A minibinder against an alphaproteobacterial GFA family protein

The target was a GFA family protein from Alphaproteobacteria, possibly a single domain of it, and the binder had 94 residues. All structures and effects described here were computed, and none rests on a binding measurement.

Target sequence: MTSEITGGCLCGGVRYRASGTPLNSRICHCRQCQKAVGAAFNARILFPADQVHLEGRHKTRHSSSDLLRGFCPDCGTSVFTHRLSSDWISVTAGSLDRP

Starting binder: SELRRYYRPLVIIGAALEDFAREYFRRRGPSTSRYFNAALAAAGRELARELGFENFIVEVDEEDEEEARRILREDPEIREIFESVRRRYVRRHQ

Modelled complex:
């Protein structure tokens, strides 16, 4: 069986499955991350974008020309961030099912 | 499993930075300044390096990168705060 990392938003409307080895994990103290997640820092785990499968209705918002932040429009949970130039997707640590 | 290797540094550094912030606030009062954010980033980066977290990154606003790179060297009080936290976490996690 292939190990999958799963998670999603508070209400269950946005879900993801990630396969393979993460690229890295990170903590970001920039102001945009602080505002996006409502916390002192944004903790995330990064995967190549083609290893992350999103389900459900999510919305995205550009933080810059190169960065999309994904969230659940129903409950507001910040779920993922997509860096377009490097084609990775990060998931927020708080959205993980079994950290 | 693979997830724990990437998740564990988030928990350890996150906890250490809470301890750092508490001591920072004790000495300098509460702060939401860019200087405080640079100090947090510098502390997190240095602790992550010492604990061997090679696939772990600490980010800060681009305009604060230079200060984050030099603050531990140039501010003795920030260095002192870092050392107090470092002793607890290096011993605990090595």
């Amino acid at each position: 069986m292939t190990s999958e990392i799963t998670g999603g938003c508070l209400c269950g409307g946005v879900r993801y499955r990630a396969s393979g080895t993460p690229l890295n994990s990170r903590i970001c103290h920039c102001r945009q991350c602080q505002k996006a997640v409502g916390a002192a820092f944004n903790a995330r785990i990064l995967f190549p974008a083609d290893q992350v499968h999103l389900e459900g209705r999510h919305k995205t918002r550009h933080s810059s020309s190169d960065l999309l932040r994904g969230f659940c429009p129903d409950c507001g949970t910040s779920v993922f961030t997509h860096r377009l130039s490097s084609d990775w997707i990060s998931v927020t640590a708080g959205s993980l099912d079994r950290p | 499993s693979e997830l724990r290797r990437y998740y564990r540094p988030l928990v350890i550094i996150g906890a250490a930075l809470e301890d750092f912030a508490r001591e920072y606030f004790r000495r300098r009062g509460p702060s939401t300044s860019r200087y405080f954010n640079a100090a947090l980033a510098a502390a997190g980066r240095e602790l992550a390096r010492e604990l061997g977290f090679e696939n772990f990154i600490v980010e800060v606003d681009e305009e604060d990168e230079e200060e984050a790179r030099r603050i531990l060297r140039e501010d003795p009080e920030i260095r002192e705060i870092f050392e107090s936290v470092r002793r607890r976490y290096v011993r605990r996690h090595q």

The site centred on the target strand from L23 to C28, with the flanking loops, the strand A43 to I45, and A93, L96 and P99. Binder strand 1 paired with the central strand, and binder helix 1 lay alongside. Each mutant was made from the baseline, the best design so far, and compared with it. Changes always refer to the binder.

Mutant 1. L10D and L40V were made together. L10, in helix 1, had rested against target S25, R26, I27, A43 and I45, and L40, in helix 2, against target H29. The predicted effect was strongly negative, and no reliable bound arrangement emerged. Burying a charge in a largely nonpolar patch was the likely cause, although L40V was not tested separately.

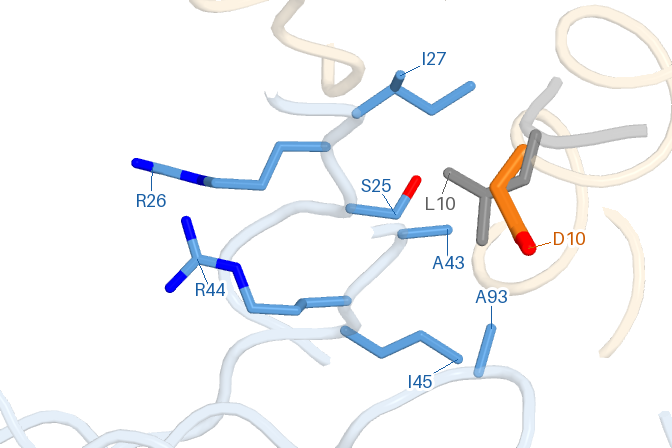
L10D with target S25, I27, A43 and I45; close-ups show the old side chain in gray, the new one in orange and target residues in blue. Dashes in these pictures mark polar contacts in a single prediction; some don't hold up in repeat predictions, and the text doesn't count them.

Mutant 2. V11R changed a helix 1 residue with no consistent target contact. It was predicted to be tolerated. Arginine made no steady contact either, so the position probably lay outside the interface.

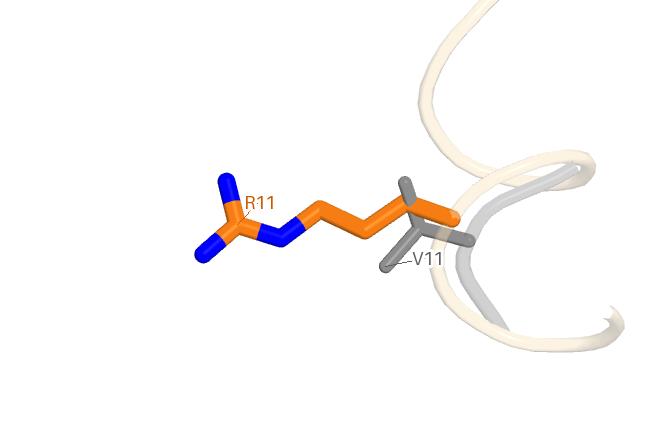
V11R, with no target residue close enough to draw.

Mutant 3. E59F replaced a strand 1 glutamate that formed salt bridges with target R26 and R44, lay against R26 and C28, and paired with the backbone of I27 and H29. The mutant scored below the baseline. Phenylalanine kept the pairing and reached target C30, but this apparently could not make up for the lost salt bridges.

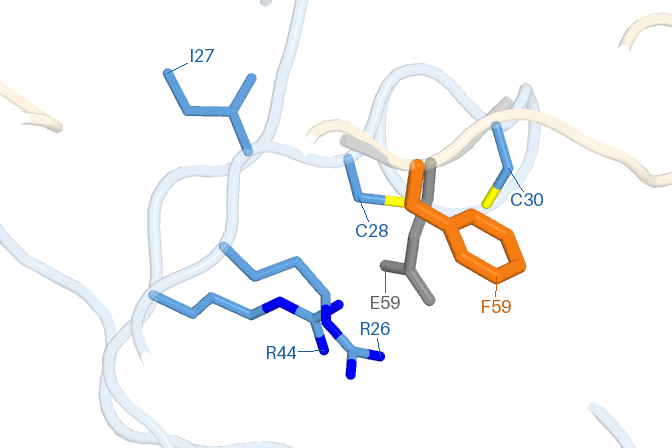
E59F with target R26, C28, C30 and R44.

Mutant 4. L3M was combined with L10A. In helix 1, L3 had touched target I5, and L10 had covered the patch around target I27, A43 and I45. The pair was predicted to impair binding. M3 added target I45, while A10 only grazed I27 and A43, probably leaving the patch underfilled.

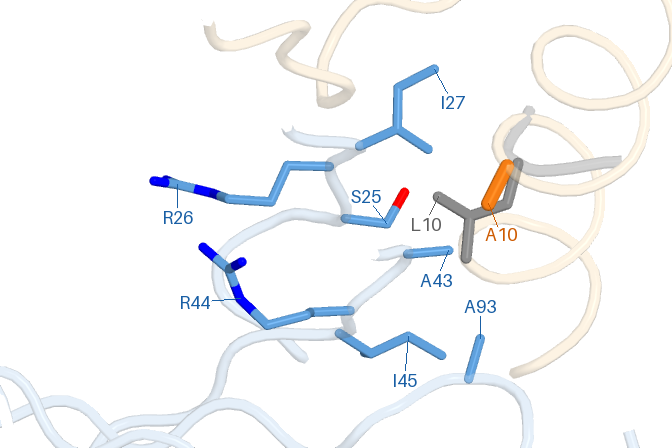
L10A with target S25, I27, A43 and I45.

Mutant 5. L10A and E59Q altered both the leucine on that patch and the glutamate bridging target R26 and R44. This mutant came out behind in the prediction. A10 again hardly reached the target, and Q59 held the arginines through hydrogen bonds in place of salt bridges. Either loss could have contributed.

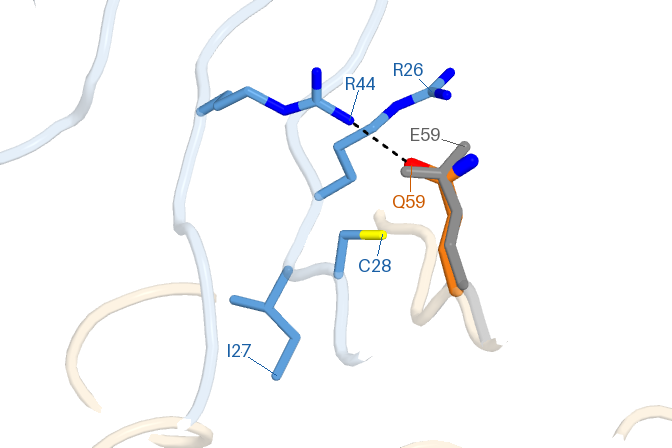
E59Q with target R26, C28 and R44.

Mutant 6. D61Q changed a loop residue that touched target C30 and hydrogen-bonded to the backbone of target R31. The predicted effect was neutral. Glutamine kept both interactions, suggesting that they needed no negative charge.

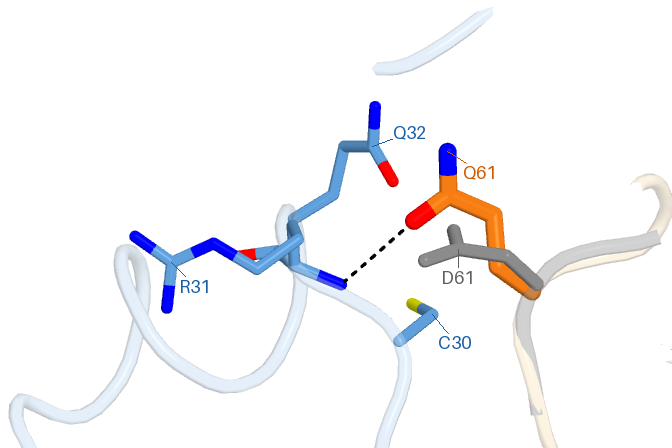
D61Q with target C30, R31 and Q32.

Mutant 7. L3M was made alone, at the leucine beside target I5. It scored level with the baseline. Methionine kept I5 and reached target P22 and F47, while binder Y6 lost target I45. The result pointed to L10A as the harmful change in mutant 4.

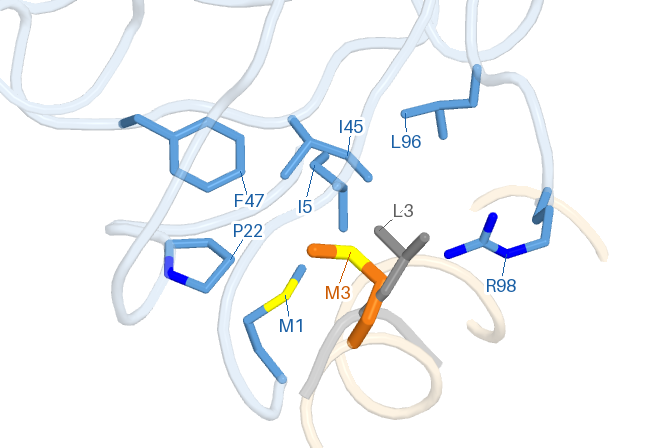
L3M with target I5, P22 and F47.

Mutant 8. E2D shortened a helix 1 residue that only brushed target T21. Predicted binding was essentially unchanged. Aspartate had no lasting contact, and there had probably been little to lose.

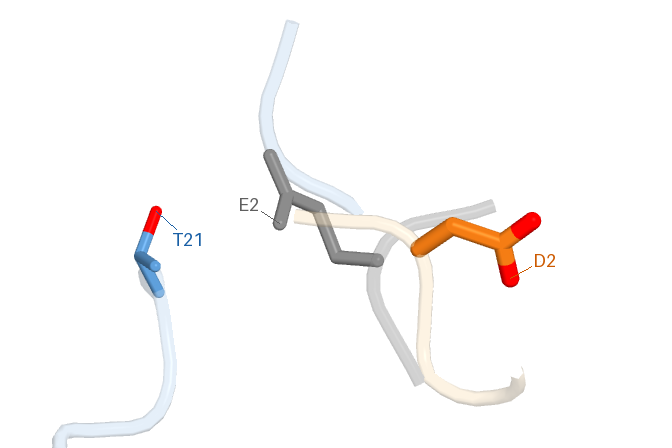
E2D with target T21.

Mutant 9. Y6L replaced a helix 1 tyrosine that lay against target T21, P22, N24 and I45, with hydrogen bonds to the P22 backbone and, through its own backbone, to S25. The change was predicted to be tolerated. Leucine retained contact with P22 and N24 and the bond to S25. Binder L3 picked up target I45, perhaps compensating for the missing ring.

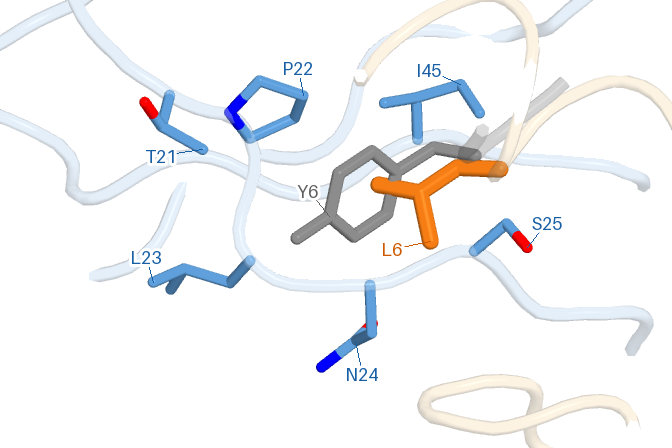
Y6L with target T21, P22, N24 and I45.

Mutant 10. L10E and E59Y replaced the leucine over target I27, A43 and I45 and the glutamate paired with target R26 and R44. The mutant scored far below the baseline, and the binder could not be placed with confidence. A charge on the nonpolar patch and the removal of the salt bridges were both plausible causes.

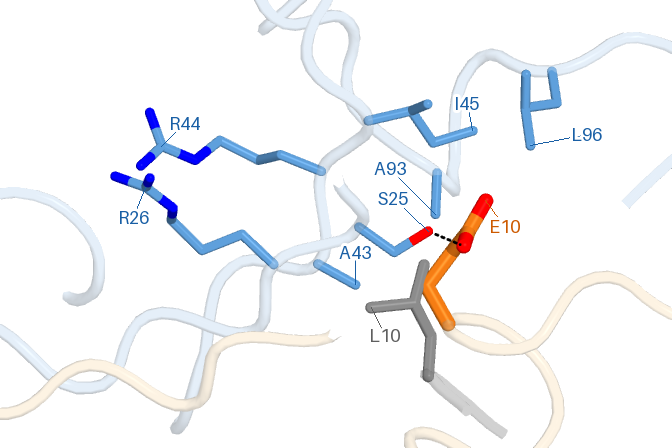
L10E with target S25, R26, A43 and I45.

Mutant 11. E59D and D61G shortened the partner of target R26 and R44 and removed the side chain next to target C30 and R31. The prediction put the mutant on a par with the baseline. D59 kept the salt bridges and backbone pairing, whereas G61 scarcely met C30. Charge seemed to matter more than length at 59, and the side chain at 61 seemed dispensable.

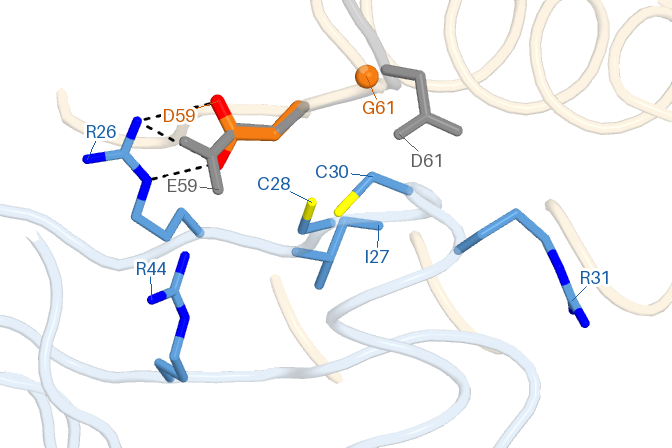
E59D and D61G with target R26, C30, R31 and R44.

Mutant 12. F56T replaced a strand 1 ring that leaned on target I27. The predicted effect was negligible. Threonine hydrogen-bonded to target S25 instead, which may have offset the lost nonpolar contact.

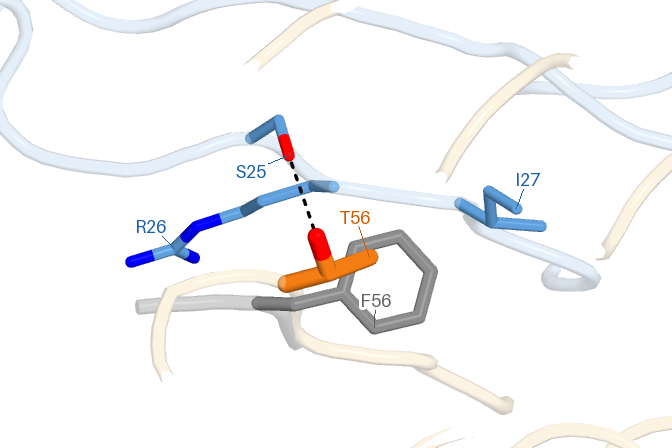
F56T with target S25, R26 and I27.

Mutant 13. Y7F was combined with I57E. Y7, in helix 1, had touched target I45, A93, L96 and P99. I57, in strand 1, had lain over target N24 and R26 and paired with the backbone of S25 and I27. The combination was predicted to be damaging. F7 lost A93, while E57 kept the pairing and gained a hydrogen bond to N24 and a salt bridge to R26. The lost hydroxyl or glutamate's weaker preference for strands might have been responsible, but the contacts did not settle it.

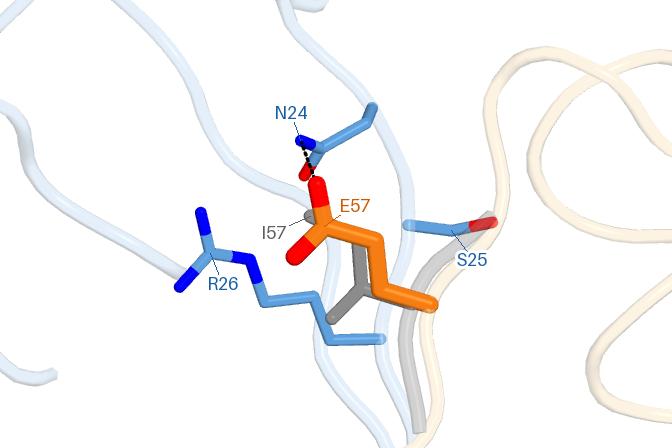
I57E with target N24, S25 and R26.

Mutant 14. N55S changed a loop residue that touched target N24 and paired with the backbone of target S25. The mutant came out even in the prediction. Serine preserved both contacts, as would be expected if the backbone did most of the work.

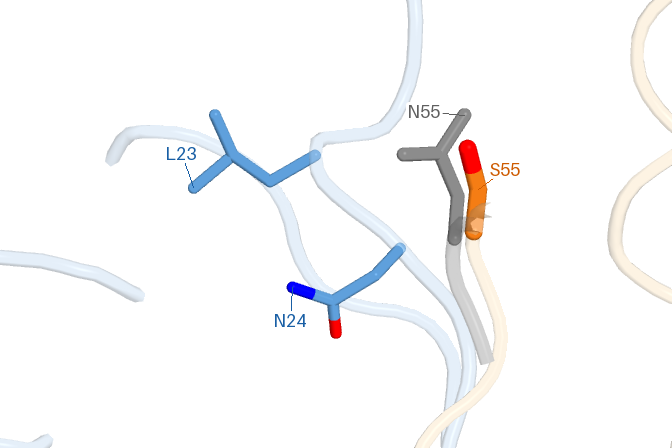
N55S with target L23 and N24.

Mutant 15. E2S and Y6D changed the glutamate near target T21 and the tyrosine spanning target T21, P22, N24 and I45. The predicted effect was negative. S2 made only glancing contacts, and D6 kept just P22 and the backbone bond to S25. A short, charged residue probably covered this surface poorly, though Y6D was not isolated.

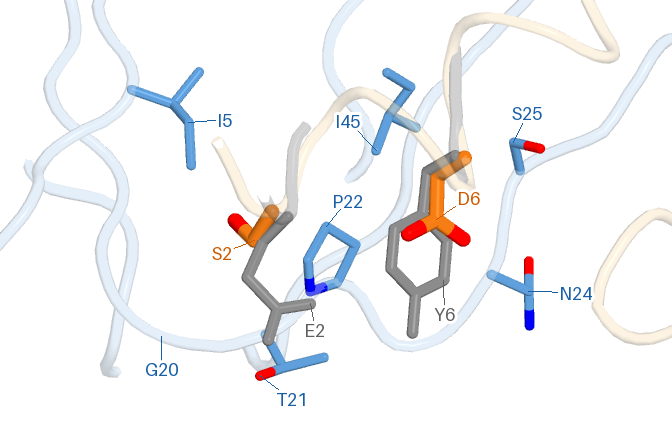
Y6D and E2S with target I5, T21, P22, N24 and I45.

Mutant 16. Y6M replaced the same tyrosine, beside target P22 and N24, with a flexible nonpolar chain. It scored about the same as the baseline. Like leucine, methionine kept P22, N24 and the bond to S25, suggesting that nonpolar bulk sufficed without a ring.

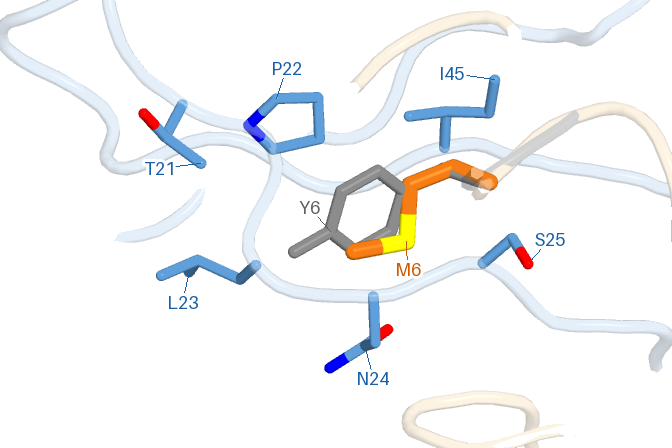
Y6M with target P22, N24 and S25.

Mutant 17. I57F enlarged the strand residue lying over target N24 and R26. It was predicted to be tolerated. Phenylalanine kept those contacts and the backbone pairing, so there appeared to be room for a larger hydrophobic group.

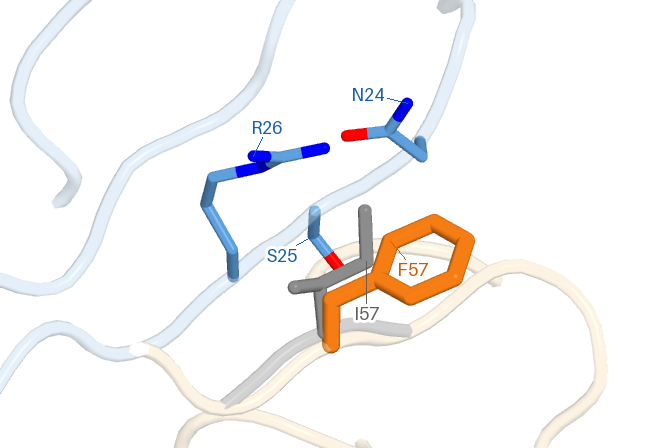
I57F with target N24, S25 and R26.

Mutant 18. L40R replaced the helix 2 leucine resting on target H29. The change was predicted to improve binding, and the mutant became the baseline. Arginine hydrogen-bonded to H29, while binder L17 gained contact with target I27 and F41, and binder F56 with target S25. A long polar side chain may have suited this edge of the site better.

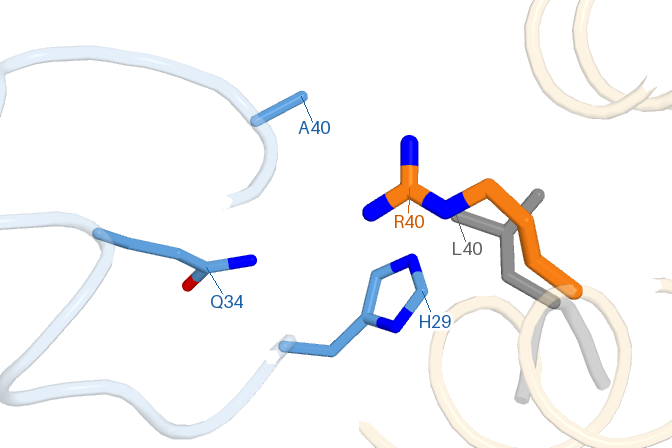
L40R with target H29, Q34 and A40.

Mutant 19. Y6F and L10I were added to the design carrying R40. Y6 had hydrogen-bonded to the backbone of target P22, and L10 had covered target S25, R26, I27, A43 and I45. The mutant came out ahead in the prediction, and both changes were kept. F6 retained the tyrosine's contacts apart from that hydrogen bond, and I10 sat on S25, I27 and A43. Binder L3 gained target L96, but the L17 contacts and the R40 hydrogen bond disappeared. The contacts did not explain the gain, and neither change could be credited alone.

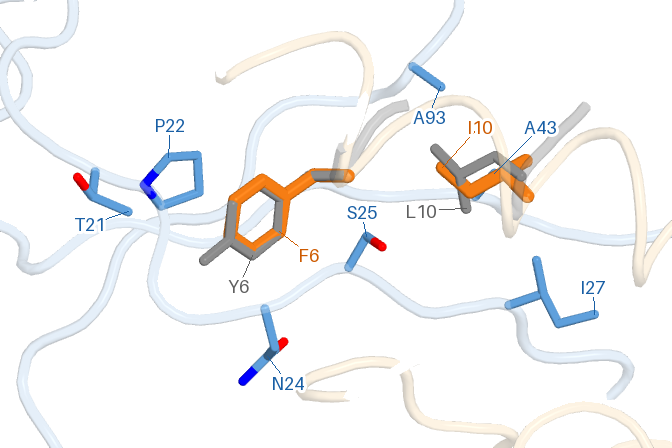
Y6F and L10I with target T21, P22, N24, S25, I27 and A43.

The best design was mutant 19, carrying Y6F, L10I and L40R. It scored far above the starting binder in the prediction, with a confidently modelled interface.

Final binder: SELRRFYRPIVIIGAALEDFAREYFRRRGPSTSRYFNAARAAAGRELARELGFENFIVEVDEEDEEEARRILREDPEIREIFESVRRRYVRRHQ

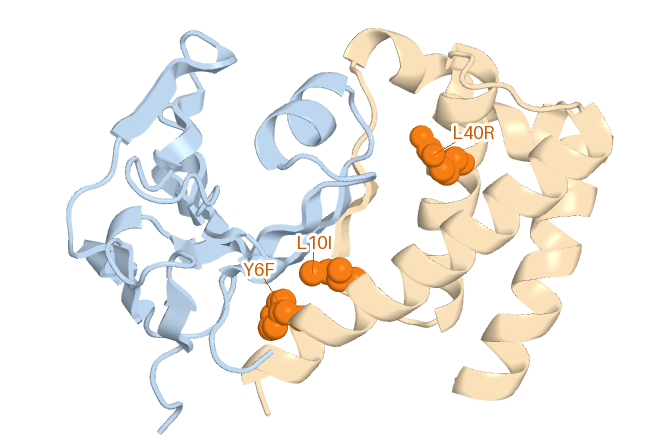
The final complex, with the target in pale blue, the binder in pale orange and side chains that differ from the start as orange spheres.

Overall, the predictions favored a binder whose backbone at 55, 57 and 59 paired with the target strand around S25 and I27, with a nonpolar helix face beside it. Binder position 10 called for leucine or isoleucine over target I27 and A43, and position 6 for a sizeable hydrophobic residue against target P22 and N24. Position 59 did best with an acid facing target R26 and R44, and position 40 with arginine beside target H29. Tyrosine at 7, near target A93, L96 and P99, and a hydrophobic residue at 57 were the safer choices. Positions 2, 3, 11, 55, 56 and 61 showed some latitude. The predictions argued against an acid or alanine at 10, aspartate at 6, an aromatic ring at 59, and Y7F together with I57E, although several of these were seen only in combination with other changes.